Client: The target is the copper chaperone PCu(A)C from Acetobacter: MTVRPALSLMTSLFLGSVGVGSAYAANQDVGHSMPGQSNVQQDMVISDVIMESSDETPNIYSLYFTLKNNGDEPHLLTSVTSPSCPTLIGHHSDQESTPGTINLFTHLPLPAHTTLVFPHGGYHLLCMNSDQPIQVGQDVSVKFSFMGGATKDVTVKIRKS

My starting design is this minibinder: SGPKFYMTKEDLPEFIKMLQEVLDEEKGPDEEYYLTVEKDEDGNPVVKVYDDDGVPIIDVYIV

Predicted starting complex, target first:
Amino acid sequence: MTVRPALSLMTSLFLGSVGVGSAYAANQDVGHSMPGQSNVQQDMVISDVIMESSDETPNIYSLYFTLKNNGDEPHLLTSVTSPSCPTLIGHHSDQESTPGTINLFTHLPLPAHTTLVFPHGGYHLLCMNSDQPIQVGQDVSVKFSFMGGATKDVTVKIRKS
Amino acid sequence: SGPKFYMTKEDLPEFIKMLQEVLDEEKGPDEEYYLTVEKDEDGNPVVKVYDDDGVPIIDVYIV
Repeated sequence: MTVRPALSLMTSLFLGSVGVGSAYAANQDVGHSMPGQSNVQQDMVISDVIMESSDETPNIYSLYFTLKNNGDEPHLLTSVTSPSCPTLIGHHSDQESTPGTINLFTHLPLPAHTTLVFPHGGYHLLCMNSDQPIQVGQDVSVKFSFMGGATKDVTVKIRKS
Repeated sequence: SGPKFYMTKEDLPEFIKMLQEVLDEEKGPDEEYYLTVEKDEDGNPVVKVYDDDGVPIIDVYIV
């Protein structure tokens, strides 16, 4: 049994002190960043998430959010998706015909300590679900995907605008 | 206008470099983007990125 006891002790020592090695120390080891991969779960904060319906455009929902990179390394947003949104695309407010910024770029850069805002009432994503209306108060899961494959999910309730 | 970015003056050069790298990967032979430094309604600087039709696609605010 020489390998298991040694590996246990080595793993504890690699995680630093026992006081630092809480029950979640394995996530630090598994989530350790490689070059070109980022610690998105720790660094990215998603906030001010609003998803709204409108009587004027049934089955079309506007998604607004704020992304903040609180980390010391850059992250690159590559997509925003949802199982509830077969189509989820960028849209300028006020019915502009110009393609949305996120649709023009394969990724958007977020340097360390940078905030990206899709402000309520401004630039936003459009969720279209022609098969089944999403009801006011229903939970929608939104996945934010980053270069290197990391993701972060949030849940938002549909509200009436 | 497009999405709004907020960063310090010190972070702006890295953002521009990263954005230029993205643009160099994305743009086709007939597509150009250009960057300006403008003033908002309060006289504060805002960096804007435009497509070649003159449409603003990114706003950057210095905090």

How does it sit?

Consultant: Structures and effects on binding are all computed here, not measured. The binder's first strand pairs with the target's through backbone hydrogen bonds, Lys4 to target Val117 and Tyr6 to target Thr115. Its helix lies across target Pro74, Pro109, Pro111 and Phe105, and its fourth strand meets target Thr101, Leu104 and Phe105.

Client: What's your estimate for the mutant with S1M, M18L and E26D: stronger, weaker or unchanged binding?

Consultant: Much weaker, by this estimate, with no reliable pose. Binder Met18 normally rests on target Pro74, Leu76, Pro109 and Pro111, Glu26 hydrogen-bonds to target Thr106, and Ser1 only grazes the surface. Shorter side chains at 18 and 26 may fall short, but the edits can't be separated.

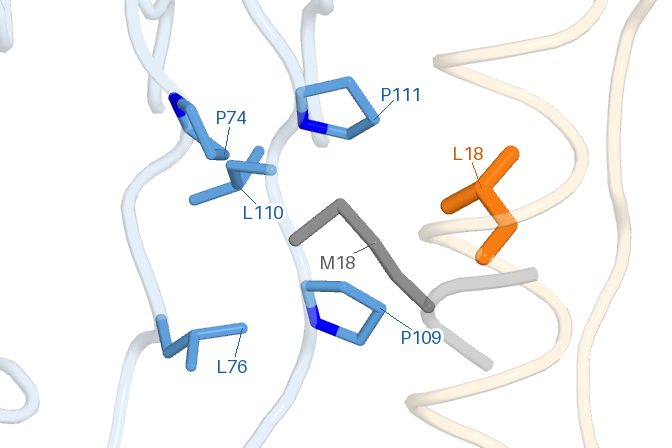
M18L overlaid on the earlier pose by target Pro74, Leu76 and Pro109, with the old side chain gray, the new orange and the target blue. Here and below, any dashes link polar atoms that lie close in one sampled model; some don't hold up in repeat predictions, and the text doesn't count them.

Client: Do L23D, D51L and I58V render the binder less effective?

Consultant: Yes, far less in the prediction, which finds no dependable placement. Binder Leu23 and Ile58 both touch target Phe105, while Asp51 hardly reaches the target. Adding charge and trimming carbon beside an aromatic ring plausibly spoils the packing.

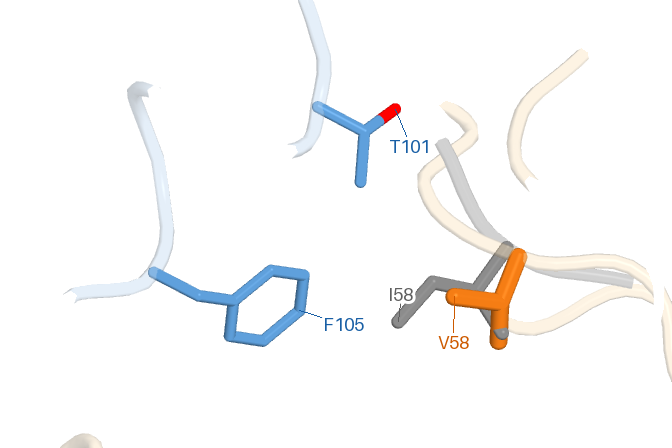
I58V beside target Thr101 and Phe105.

Client: What's the verdict on I57L?

Consultant: Neutral, with predicted binding about unchanged. The pose shifts, but this fourth-strand position keeps its backbone hydrogen bond to target Thr101 and its contacts with target Leu104 and Phe105. The starting design remains the current lead.

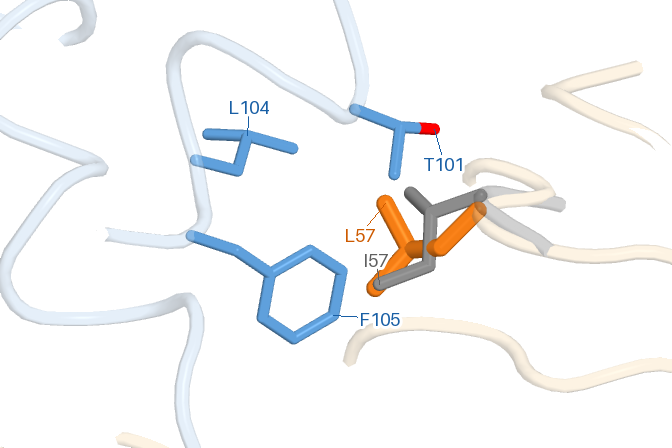
I57L by target Thr101, Leu104 and Phe105, with the old binder overlaid on the new pose.

Client: Does E21A strengthen, weaken or preserve binding?

Consultant: It weakens it sharply, by this estimate, and the pose becomes uncertain. Glu21, in the binder's helix, has no consistent target contact, so the contacts don't explain this.

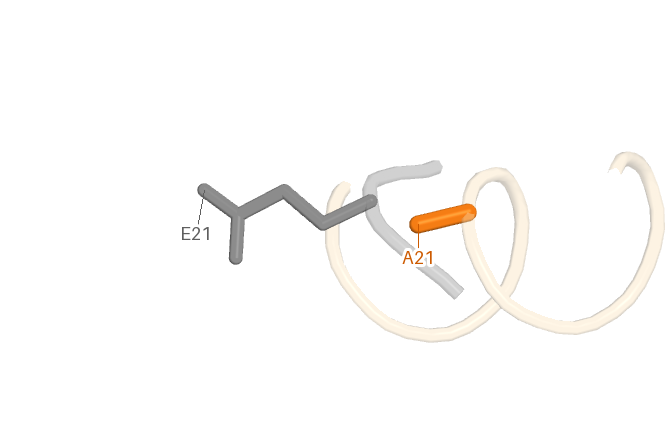
E21A, with no target residue close enough to draw.

Client: Is the mutant with F15L, E21A and I57Y less effective?

Consultant: Yes, predicted binding is weaker. Binder Leu15 still meets target Pro109 and Pro111, and Ala21 stays clear. Binder Tyr57, though, rests on target Gly100, losing isoleucine's contacts and backbone hydrogen bond. In the shifted pose, binder Val22 and Leu23 leave target Phe105, which may outweigh new contacts with target Leu104 and His107.

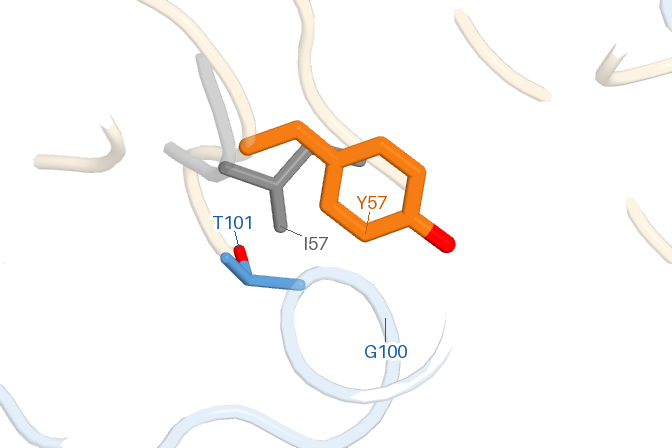
I57Y by target Gly100 and Thr101, with the old binder overlaid on the new pose.

Client: What's the verdict on E26L?

Consultant: Very unfavourable in the model, with no trustworthy pose. Glu26, in the loop after the binder's helix, hydrogen-bonds to target Thr106's side chain and backbone. Leucine's side chain can't hydrogen-bond, a likely reason.

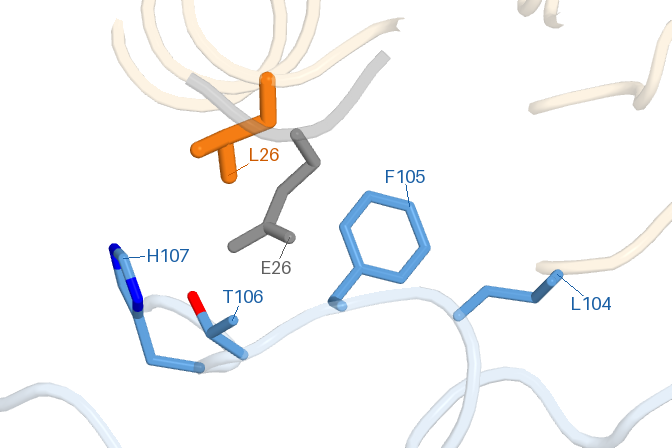
E26L overlaid on the earlier pose near target Phe105 and Thr106.

Client: What's your estimate for V22F?

Consultant: Much weaker predicted binding, and no settled placement. Val22, on the binder's helix, fits against target Phe105 and His107, where a ring is probably too bulky.

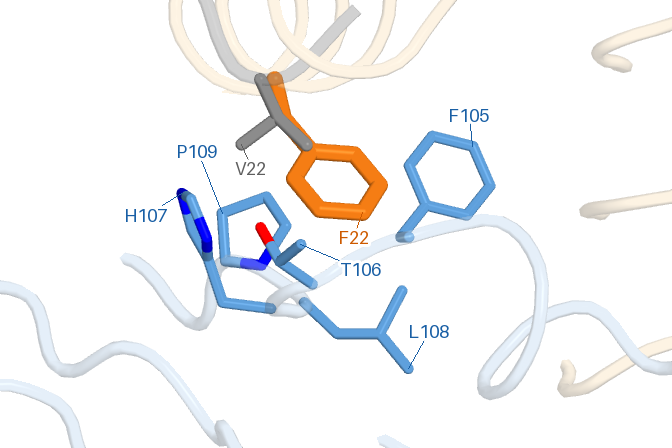
V22F overlaid on the earlier pose near target Phe105 and His107.

Client: Do S1F, E25Q and E26K make the binder less effective?

Consultant: Yes, far less, according to a prediction that can't place it reliably. Binder Ser1 and Glu25 only brush the target. Lys26 would replace the hydrogen-bond acceptor facing target Thr106 with a donor, making it a suspect, though not an isolated one.

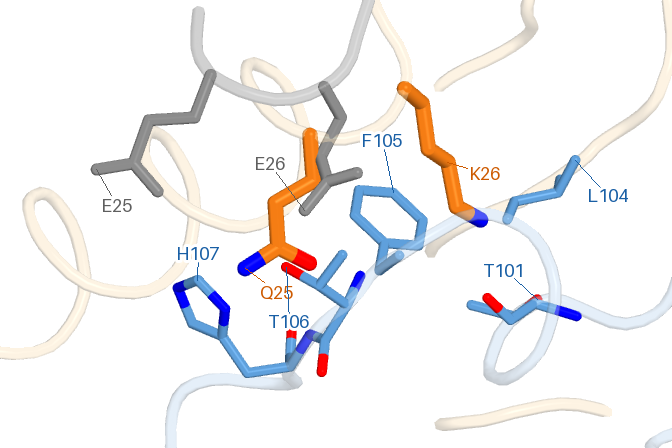
E26K and E25Q overlaid on the earlier pose near target Thr106 and His107.

Client: What's the verdict on E14A, E26Y and I58V?

Consultant: Strongly unfavourable as modelled, with the pose in doubt. The binder gives up Glu26's carboxylate at target Thr106, some of Ile58's bulk at target Phe105, and Glu14's faint touch on target Pro74 and Pro111. Any could contribute.

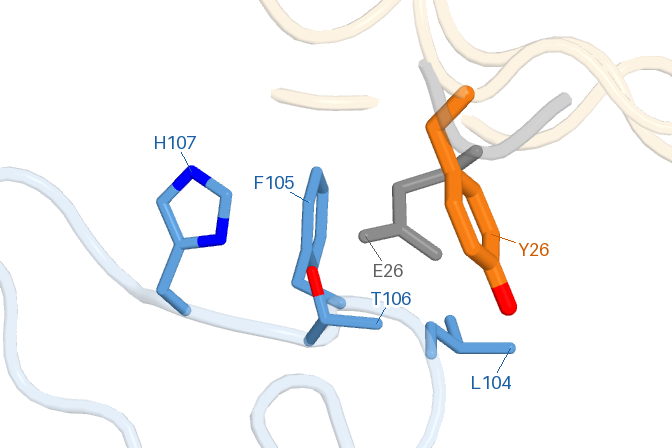
E26Y overlaid on the earlier pose near target Phe105 and Thr106.

Client: How would you estimate binding with G2I?

Consultant: Far weaker, by this estimate, without a convincing pose. Binder Gly2 skims target His92, Thr101 and Tyr123. A branched side chain may crowd them or restrict the loop's backbone.

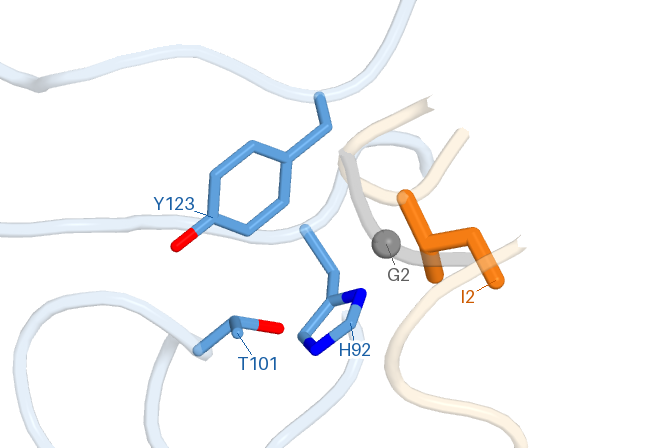
G2I overlaid on the earlier pose near target His92, Thr101 and Tyr123.

Client: Does L23N render the binder less effective?

Consultant: Yes, much less in the model, and its placement is unclear. Binder Leu23 lies against target Phe105. Asparagine is similar in size but polar, so this helix position seems to need hydrophobic character.

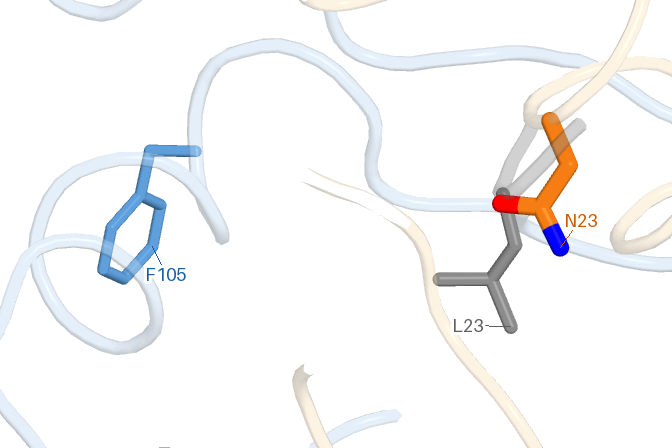
L23N beside target Phe105.

Client: What's the verdict on K4E, F5Y and K17E?

Consultant: Favourable: predicted binding improves, and this mutant becomes the current lead. In the first strand, binder Tyr5 keeps phenylalanine's contact with target Leu116, adds target Pro109 and Thr114, and hydrogen-bonds to Pro109's backbone. Binder Glu4 preserves the strand pairing, and Glu17 stays clear. The pose shifts, bringing binder Glu14 onto target Pro74 and Pro111 but costing some contacts, including Ile57's hydrogen bond. The new hydroxyl is a plausible cause, though it isn't tested alone.

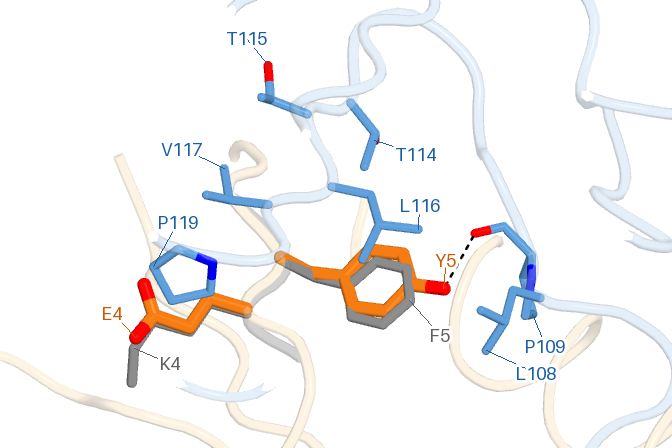
F5Y and K4E by target Pro109, Leu116 and Val117.

Client: Would you estimate that Y5F, M18Y and E26R strengthen, weaken or preserve binding?

Consultant: They weaken it greatly, by this estimate, leaving no reliable pose. The binder loses the side chains that hydrogen-bond to target Pro109 and Thr106, and swaps flexible Met18 for a rigid ring against the target's prolines. The blame can't be divided.

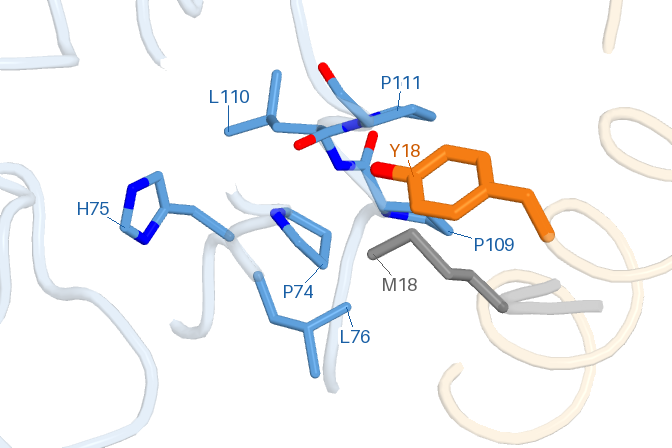
M18Y overlaid on the earlier pose near target Pro74, Pro109 and Pro111.

Client: Is the binder less effective with E21A, Y33F and I57L?

Consultant: No, it's predicted to be more effective, and this becomes the current lead. As the pose shifts, binder Leu57 touches target Thr101 and Phe105 instead of Thr101 and Leu104, and binder Leu23 picks up target Leu104. Neither Ala21 nor Phe33 makes a lasting contact. E21A alone fares badly in the starting design and I57L is neutral there, so context appears to matter.

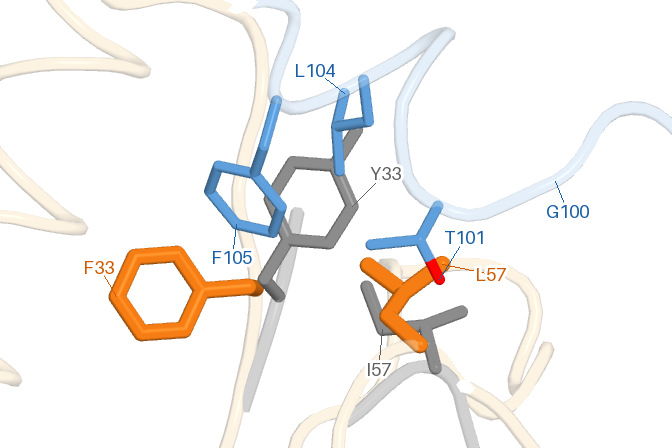
I57L and Y33F near target Gly100, Thr101, Leu104 and Phe105.

Client: What's the verdict on Y5W?

Consultant: Very unfavourable, with much weaker predicted binding. Yet binder Trp5 still hydrogen-bonds to target Pro109's backbone, keeps both Pro109 and Leu116, and adds target Leu108. The contacts don't explain the drop; perhaps the larger ring fits awkwardly.

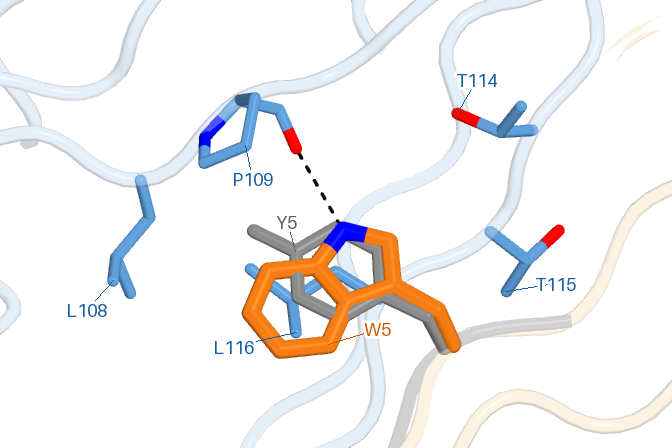
Y5W among target Leu108, Pro109 and Leu116.

Client: What's your estimate for P56N?

Consultant: A large predicted weakening, with an uncertain pose. Binder Pro56 scarcely reaches target His92, so its role may be to stiffen the loop before the fourth strand.

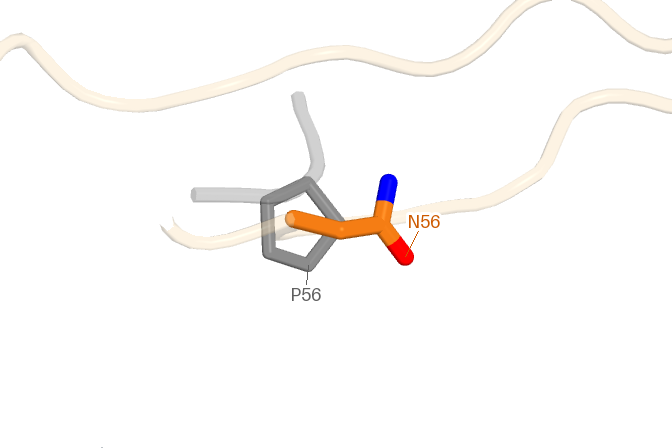
P56N overlaid on the earlier pose, with no target residue close enough to draw.

Client: Do Y6A, L23W and P56T render the binder less effective?

Consultant: Yes, far less as computed, with no dependable placement. Binder Ala6 lacks the ring that covers target Val117, Trp23 may crowd target Leu104, and the loop loses its proline. Each is a candidate.

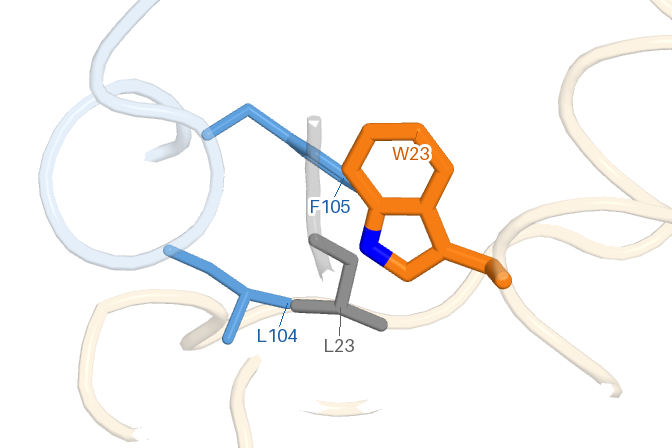
L23W overlaid on the earlier pose near target Leu104 and Phe105.

Client: What's the verdict on Y5K, P56G and L57N?

Consultant: Strongly unfavourable in the prediction, and the pose is unresolved. The binder trades hydrophobic side chains for polar ones at target Leu116 and Phe105, while glycine probably loosens the loop. No single edit can be blamed.

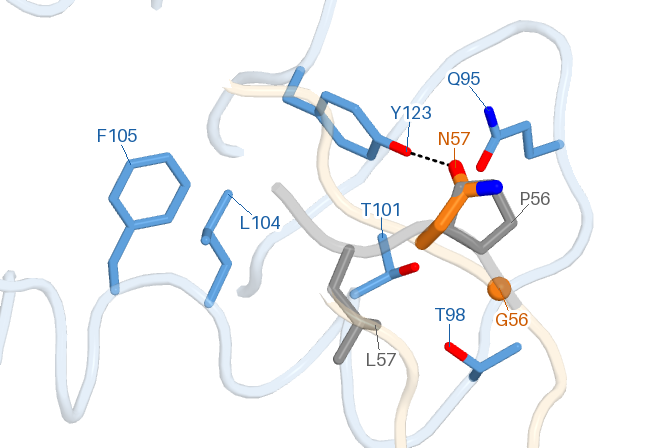
L57N and P56G near target Thr101, Leu104 and Phe105.

Client: Does D52Q strengthen, weaken or preserve binding?

Consultant: It strengthens it, by this estimate, giving a new current lead. Neither side chain at this binder loop position holds a target contact, so the effect looks indirect. The pose shifts: binder Pro3 gains target Leu116 and Met18 gains target Leu110, while Leu23 leaves target Leu104.

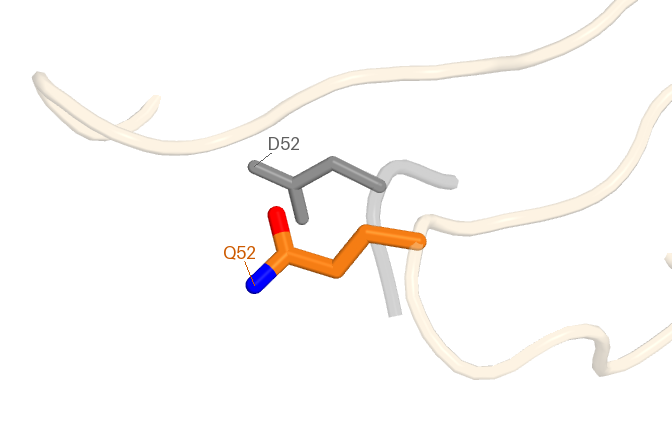
D52Q, with no target residue close enough to draw.

Client: Which design is best overall?

Consultant: That mutant, carrying K4E, F5Y, K17E, E21A, Y33F, D52Q and I57L. It's predicted to bind far better than the start, with a confidently modelled interface. Its sequence is: SGPEYYMTKEDLPEFIEMLQAVLDEEKGPDEEFYLTVEKDEDGNPVVKVYDQDGVPLIDVYIV

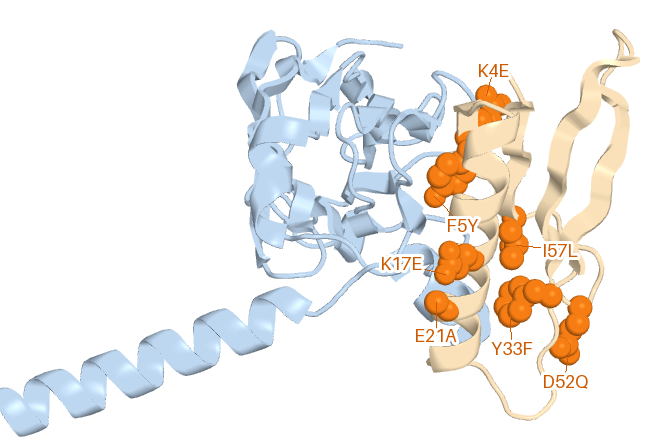
The final complex, with the target pale blue, the binder pale orange and changed side chains as orange spheres.

Client: What does this target want from a binder?

Consultant: The predictions favor binder positions 4 and 6 pairing with target Val117 and Thr115, flanked by Pro3 against target Phe118 and Tyr123. Between them, tyrosine at 5 offers both a ring for target Leu116 and a hydroxyl for target Pro109's backbone.

The best design also covers the target's proline-rich patch with Phe15 and Met18, and meets target Leu104 and Phe105 with aliphatic side chains at 19, 22, 57 and 58. Glutamates line the edge: binder Glu14 hydrogen-bonds to target Ala112, and Glu31 to target Thr98 and Gly100. Every mutant replacing binder Glu26 fares badly, though that residue ends up at target Asn103 rather than Thr106.

The predictions also favor keeping binder Gly2, Leu23 and Pro56, and avoiding tryptophan at 5, a bulky ring at 22 and polar residues at 23.